Substitutions in a minibinder against a putative pre-16S rRNA nuclease

The target is a putative pre-16S rRNA nuclease from Cellvibrionales: MRSTTILAFDYGLSQIGVAIGNTVTKTARPLYLVTATQGKPDWPSIEQLIDEWQPLKLVVGAPVNHEGVDNTMLSHCERFARQLEGRFGLKVTMVDESYSSKEAKSLASTEGHSSDYKDAPIDHYAAAIFLSDFLADT

The starting design is a 70-residue minibinder: SEALLEALAEQPPIAKYRLERIDREARRLFGSPSAGEEERRRFLRRAIISIEIGAAMMLDILRALERELQ

Folding the sequences together gives this model.
Amino acid sequence: MRSTTILAFDYGLSQIGVAIGNTVTKTARPLYLVTATQGKPDWPSIEQLIDEWQPLKLVVGAPVNHEGVDNTMLSHCERFARQLEGRFGLKVTMVDESYSSKEAKSLASTEGHSSDYKDAPIDHYAAAIFLSDFLADT
Amino acid sequence: SEALLEALAEQPPIAKYRLERIDREARRLFGSPSAGEEERRRFLRRAIISIEIGAAMMLDILRALERELQ
């Protein structure tokens, strides 16, 4: 079965934002939030998403901080991408999420500041933003 | 647009597979009085989101076709 679907992941140590996109329409939408426990993803939930939507490839965000380098989180994202490839046999493309992640957090802060933003339900919107940028470039 | 029509044609088989999975799981969870209420609610929430997003993706394709007529 051939697919025009892409799933994108905004990896975090406690939560993973998932977005879905279409390569023909070049559109992306927030889809789901997957739990992670001390960096360990809920792999059964991810497997179900991949089986349900049958994407042709996957996208993982790679955080780069303009004020400095967050090598620890980048390393976690790189490991997550390798685990996706190993578990599901799908190509994974890493994309720079710095502006899209900051854009999502900035909008949330402007509308209603909360100290819980790292656990807030905006991670799948961040994934949709960088997936949309990825689709526009392809 | 041939690409848009091809993308549209790919949707029904994927949607059918998704609906069959939803039906199978619903029969399991609601066919047993001992299944946990939280598990049933989590399943319903996930299934509803899946249907909504599946429909939205198909609508994206149809709207793109509509724009080509303008």
């Amino acid at each position: 079965m051939r697919s025009t679907t892409i799933l994108a992941f905004d990896y975090g140590l406690s939560q993973i934002g998932v977005a879905i996109g279409n390569t023909v329409t070049k559109t992306a939408r927030p889809l789901y939030l997957v739990t992670a426990t001390q960096g360990k993803p809920d792999w059964p939930s991810i497997e179900q998403l991949i089986d349900e939507w049958q994407p042709l490839k996957l996208v993982v965000g790679a955080p780069v901080n303009h004020e400095g380098v967050d090598n620890t989180m980048l390393s976690h994202c790189e490991r997550f991408a390798r685990q996706l490839e190993g578990r599901f046999g799908l190509k994974v493309t890493m994309v720079d999420e710095s502006y899209s992640s900051k854009e999502a957090k900035s909008l949330a802060s402007t509308e209603g500041h909360s100290s819980d933003y790292k656990d807030a339900p905006i991670d799948h919107y961040a994934a949709a933003i960088f997936l949309s940028d990825f689709l526009a470039d392809t | 647009s041939e690409a848009l029509l091809e993308a549209l044609a790919e949707q029904p088989p994927i949607a059918k597979y998704r609906l069959e999975r939803i039906d199978r799981e619903a029969r399991r969870l609601f066919g047993s009085p001992s299944a946990g209420e939280e598990e049933r609610r989590r399943f319903l929430r996930r299934a509803i989101i899946s249907i909504e997003i599946g429909a939205a993706m198909m609508l994206d394709i149809l709207r793109a076709l509509e724009r080509e007529l303008q």

The site spans target strands carrying I20, T27, R29, L31 and Y32, a loop with V24 and T25, and a helix with Q48, D51, E52 and W53. The binder's first helix runs past the V24 loop and the acidic D51 and E52, while its second lies mainly across the strands. Every structure and every effect on binding here is computed, not measured.

Each variant is compared with the parent sequence, the best design so far. All substitutions are in the binder.

Is binding impaired by L4R/R18H? Yes, the prediction is severely impaired, and the binder no longer settles into a reliable position. In the first helix, L4 rests against the target's V24, and R18 lies along the target's E52 and W53. Arginine puts a charge beside the nonpolar valine, while histidine is shorter than R18 and mostly neutral. Either change could be responsible.

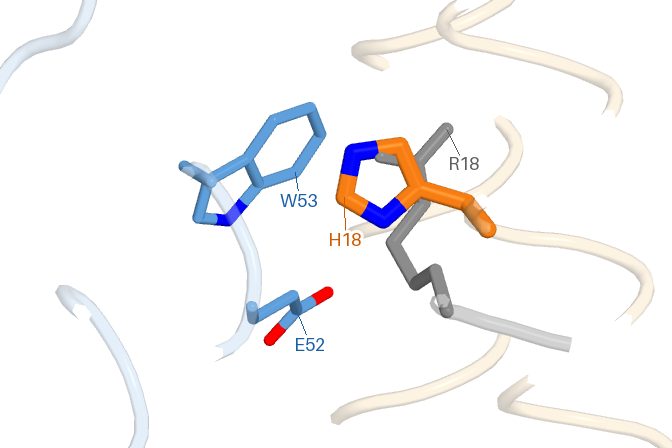
R18H beside target E52 and W53, with the old side chain gray, the new one orange and target residues blue. Dashes in these pictures mark polar contacts in a single prediction; the text goes by what most predictions agree on, which may be fewer bonds.

Tell me whether A56E/M57N affects how the binder binds the target. It seems to: predicted binding weakens sharply, leaving no trustworthy model of the complex. In the second helix, A56 sits against the target's R29, and M57 covers the target's I20 and W53. Glutamate might pair with R29 but needs more room than alanine, and the short, polar asparagine seems ill suited to that hydrophobic patch. We cannot separate the two effects.

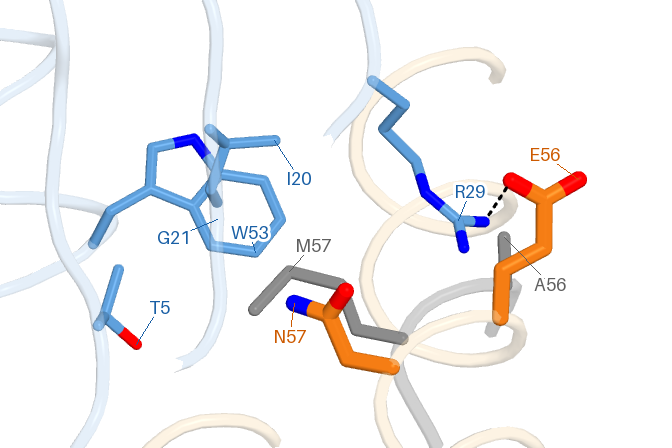
M57N and A56E with target T5, I20, G21, R29 and W53.

Does the E6I/D60N variant still hold onto the target as well as before? No, it is predicted to hold on far less well, and its placement becomes uncertain. E6, in the first helix, has no lasting contact in the parent. D60, in the second, hydrogen-bonds to the target's T27 and forms a salt bridge with its R29. Asparagine keeps the shape but drops the charge, which makes D60N the likelier cause, though it is not tested alone.

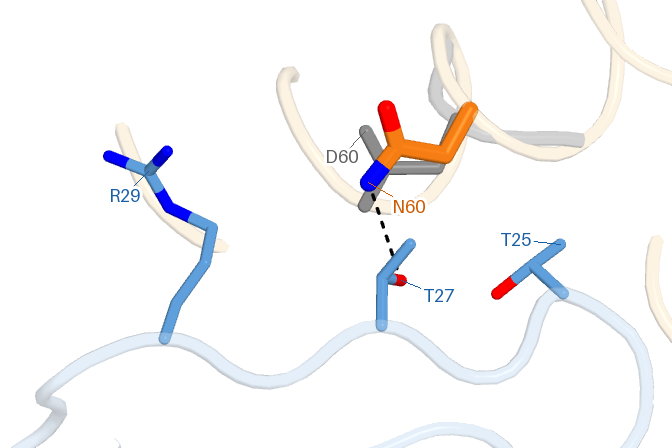
D60N with target T25, T27 and R29.

Is binding impaired by Y17H/I53T? Not at all; it is predicted to be enhanced. In the first helix, H17 touches and hydrogen-bonds to the target's D51, as tyrosine did. In the second, T53 meets the target's L31 and W53, as isoleucine did. The binder's R21 also comes to rest against the target's E52. Smaller side chains may let the helices seat more closely, but the contacts do not single out either substitution. Both enter the parent sequence.

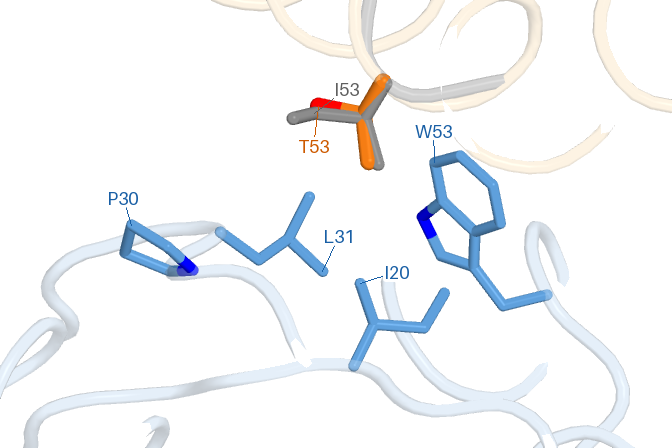
I53T with target I20, P30, L31 and W53.

Tell me whether R18E/A56M changes binding. It seems to: computed binding falls steeply, and no dependable arrangement emerges. Glutamate at 18 puts a negative charge where arginine lay beside the target's acidic E52, and methionine at 56 may crowd the target's R29. Each position has now figured in two heavy losses, though always with a second substitution.

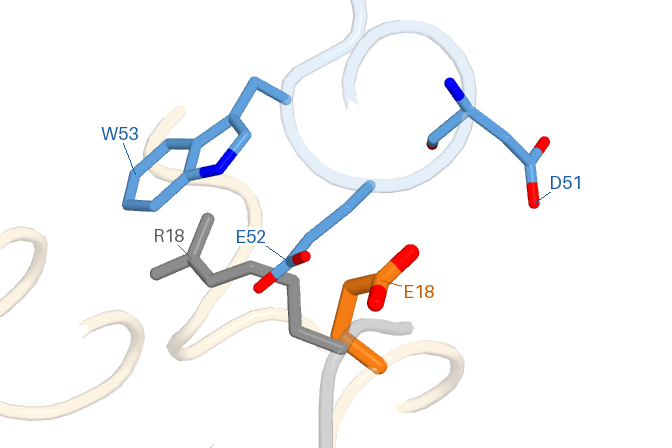
R18E with target D51, E52 and W53.

Does the I49Y variant hold on as well as its parent? Yes, about as well, by prediction. I49, in the second helix, touches the target's L31 in this parent, whereas tyrosine finds no regular partner. Meanwhile the binder's R46 gains a salt bridge to the target's E52, which may offset the loss. The parent keeps I49.

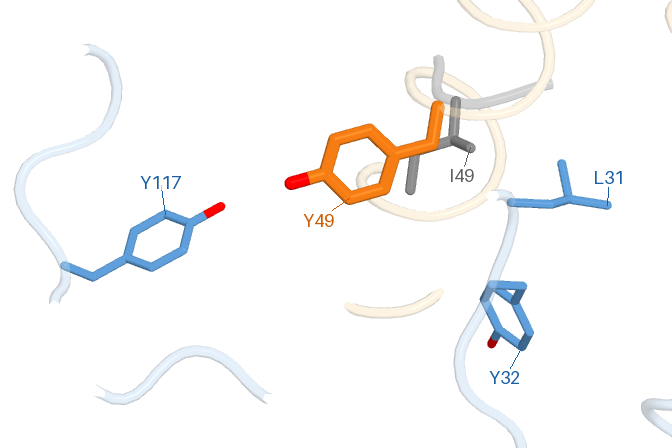
I49Y with target L31, Y32 and Y117.

Is binding impaired by R21L/R42E? No, the modelled binding is enhanced. R21, in the first helix, lay against the target's Q48 and E52 and formed a salt bridge with its D51; leucine retains just the contact with E52. In the second helix, R42 had no consistent partner, but E42 hydrogen-bonds to the target's Y32. The salt bridge is evidently dispensable, perhaps because exposed ion pairs compete with water. The gain belongs to the pair, and both are carried forward.

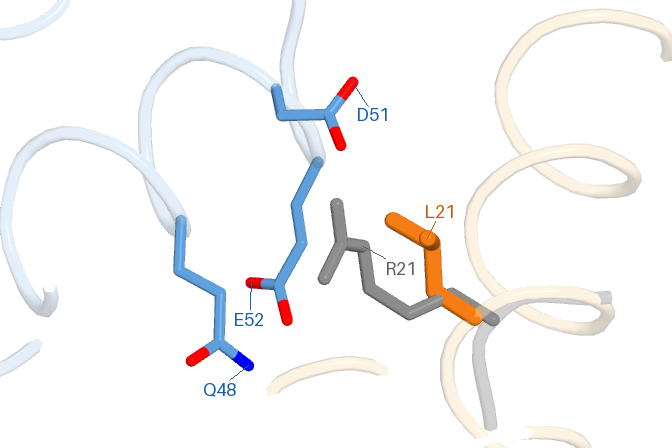
R21L with target Q48, D51 and E52.

Tell me whether I14M makes a difference. It seems to: predicted binding improves. I14, in the first helix, only grazes the target's E52, W53 and Q54, while the longer, more flexible methionine settles against Q54. The binder's H17 shifts its hydrogen bond from target D51 to Q54, its L21 now touches D51, and its R46 hydrogen-bonds to target Q48. This lone substitution earns the credit, probably through that wider adjustment, and joins the parent sequence.

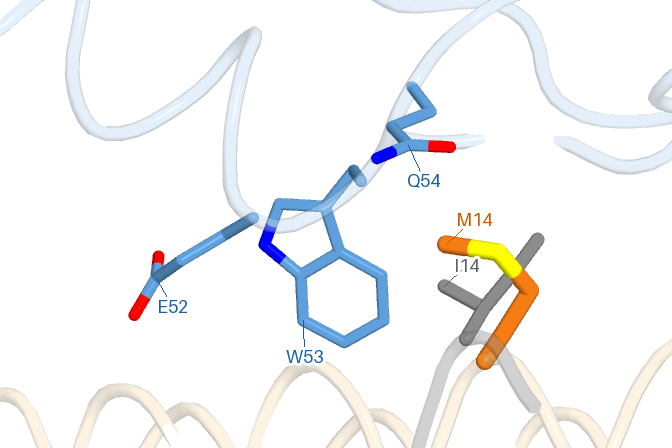
I14M with target E52, W53 and Q54.

Does the I48R variant still grip the target as well? Yes, the prediction is about the same. Neither side chain at this second-helix position engages the target, which probably explains why a new charge is tolerated. I48 stays.

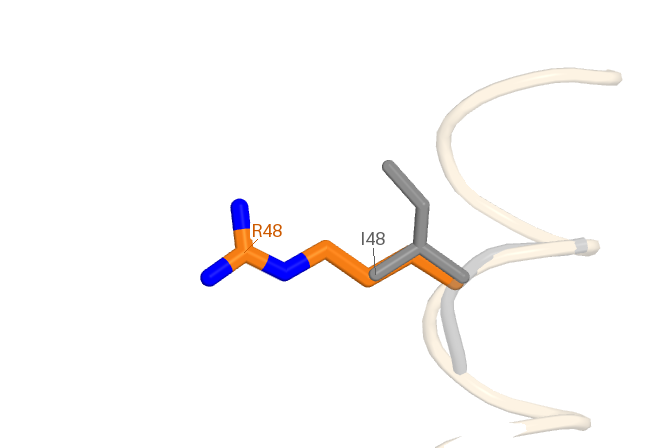
I48R, with no target residue near enough to draw.

Is binding impaired by R46G/M57E? Yes, it is predicted to be impaired. Both lie in the second helix. Glycine gives up R46's contacts with the target's Y32 and Q48, and it tends to loosen helices. E57 abandons the target's I20 and W53 for a salt bridge with its R29. The binder's T53 now reaches target I20, and its D60 target T25, but these gains apparently cannot repay the losses. The parent is unchanged.

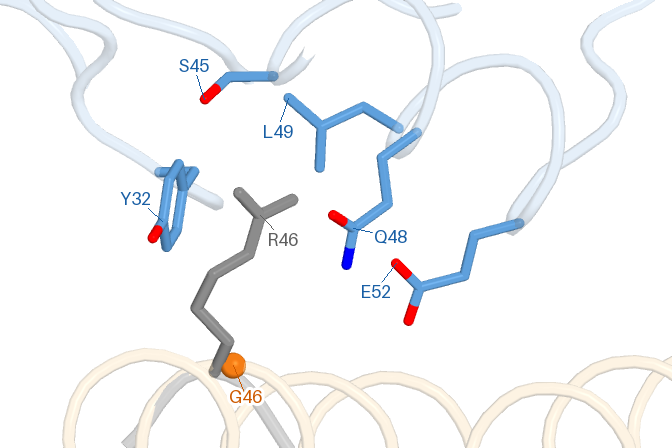
R46G with target Y32, S45, Q48, L49 and E52.

Tell me whether R45H affects binding. It doesn't appear to in the prediction. R45, in the second helix, both leans on the target's Y32 and hydrogen-bonds to it. Histidine keeps the touch without the bond, suggesting that this bond adds little. The parent retains R45.

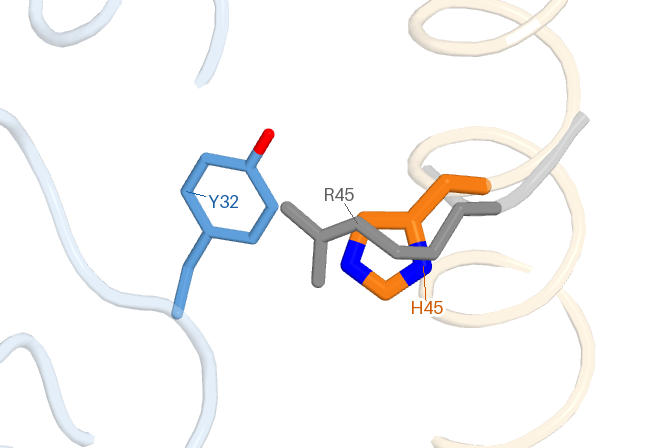
R45H beside target Y32.

Does the E20D/R45H variant hold on as well as the parent? Yes, computed binding is much the same. Position 20, in the first helix, stays off the target with either acid. This time H45 only brushes the target's Y32, and the binder's E42 loses its hydrogen bond to that tyrosine too, so this edge of the site looks forgiving. Neither substitution is kept.

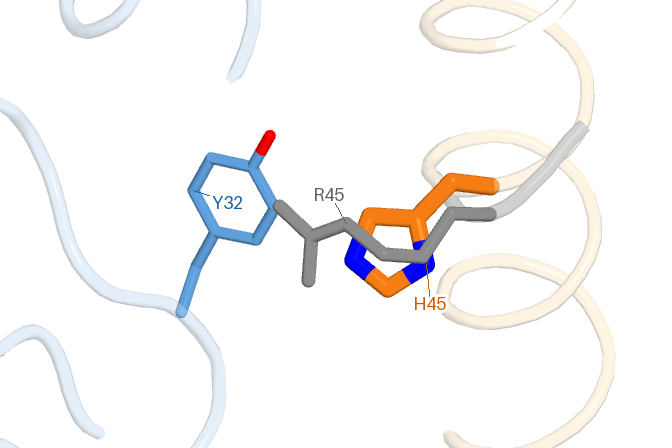
R45H, from the E20D/R45H variant, beside target Y32.

Is binding impaired by L4Y? No, it is predicted to be preserved. Tyrosine rests on the target's V24 just as leucine does, so a ring seems to serve as well as a branched hydrocarbon here. With nothing gained, L4 remains.

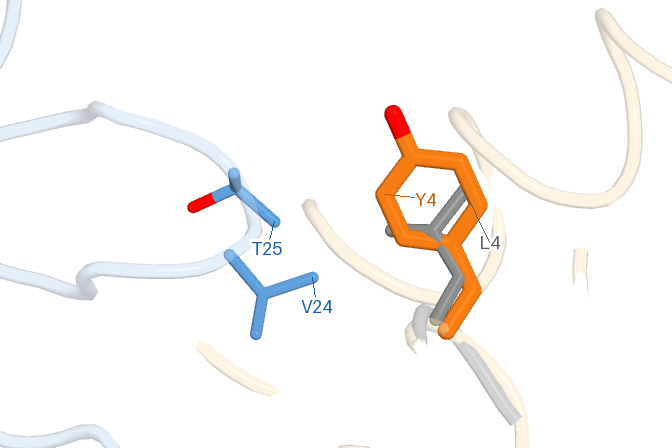
L4Y with target V24 and T25.

Tell me whether K16P alters binding. It seems to: predicted binding weakens greatly. Neither lysine nor proline here engages the target, yet the binder's H17 loses its hydrogen bond to target Q54, and its M57 loses touch with target W53. Proline cannot donate a backbone hydrogen bond, so it probably distorts the first helix and disturbs the seating of the whole binder. K16 stays.

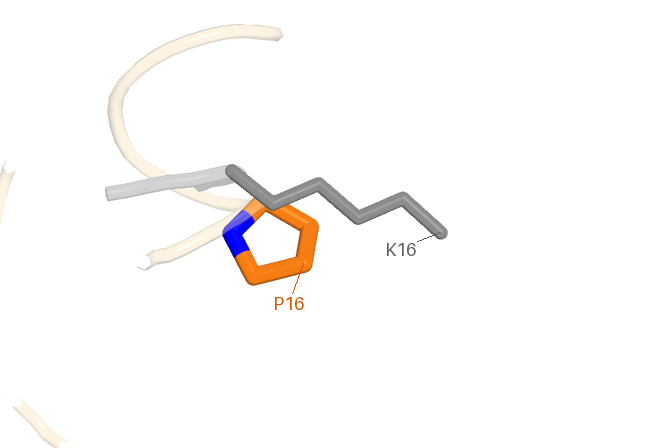
K16P, with no target residue within drawing range.

Does the E2Q/F30W variant still hold on as well? Yes, just about as well in the model. These positions lie toward opposite ends of the first helix and make no sustained target contact before or after. Neither change is adopted.

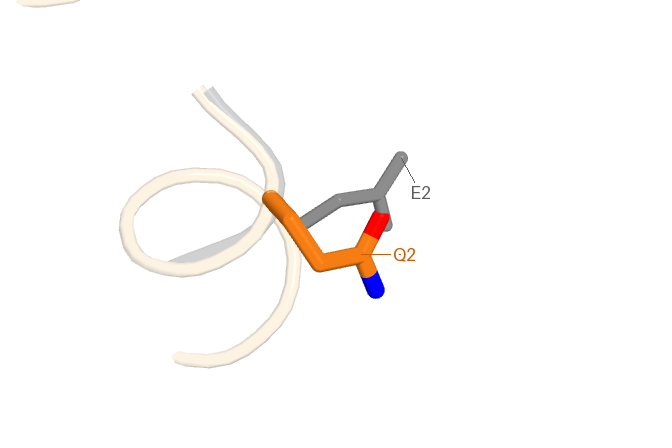
E2Q, with no target residue close enough to show.

Is binding impaired by L44I/L65M? No, predicted binding is preserved. Both swap one hydrophobic side chain for another in the second helix, and neither position engages the target. The parent keeps its leucines.

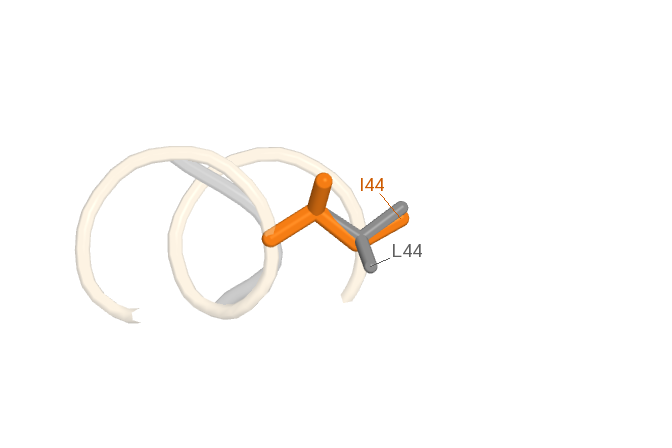
L44I, with no target residue near enough to appear.

Tell me whether L5R/E38A affects binding. By prediction, it doesn't appear to. The variant adds a positive charge to the first helix and removes a negative one from the second, but both positions remain clear of the target. Neither is carried forward.

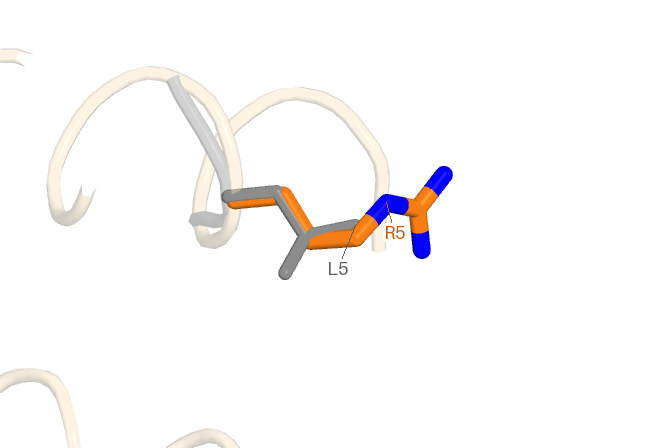
L5R, with no target residue close enough to draw.

Does the P33G/L44I variant hold onto the target as well as before? Yes, it is expected to do about as well. Neither position touches the target, although glycine may loosen the loop between the helices. The binder's R46 trades target Q48 for a hydrogen bond to the backbone of target L33, and its E42 lets go of target Y32. Its I49 and D60 gain contacts with target L31 and T25, respectively. These shifts seem to balance, and the parent stands.

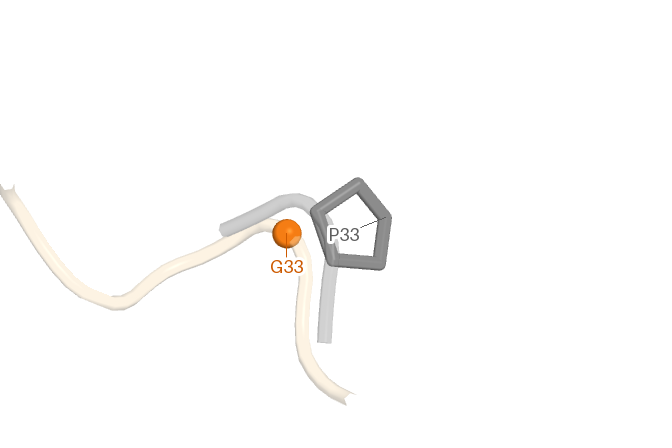
P33G, with the old binder laid onto the new pose and no target residue near enough to draw.

The best design overall carries I14M/Y17H/R21L/R42E/I53T, and its predicted binding is far better than the start's, with a confidently modelled interface: SEALLEALAEQPPMAKHRLELIDREARRLFGSPSAGEEERREFLRRAIISIETGAAMMLDILRALERELQ

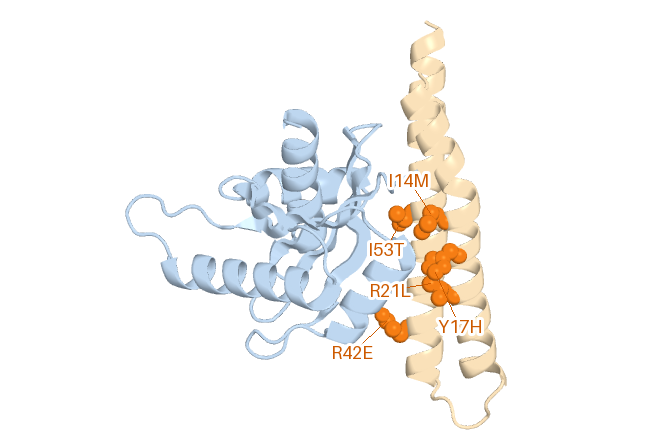
The whole final complex, with the target pale blue, the binder pale orange and side chains that differ from the start as orange spheres.

So what does this target want from a binder? Along the second helix, the predictions favor a hydrophobic M57 over the target's I20 and W53, a compact T53 against its L31 and W53, a small A56 beside its R29, and an acidic D60 pairing with R29 and T27. They also favor keeping the long R46 by the target's Y32 and Q48. Along the first helix, they favor R18 beside the target's E52 and W53, M14 and H17 at its Q54, L21 against its D51 and E52, and leucine or tyrosine at 4 against its V24. Most of these preferences rest on paired substitutions, and the only gain traced to a single change is I14M.

The predictions leave latitude at binder positions 45 and 49, in the hydrogen bonds to the target's Y32, and at most tested positions away from the interface. They argue against proline at 16 and, more tentatively, against polar residues at 57, bulk at 56, replacing R18 or R46, and removing the charge at 60.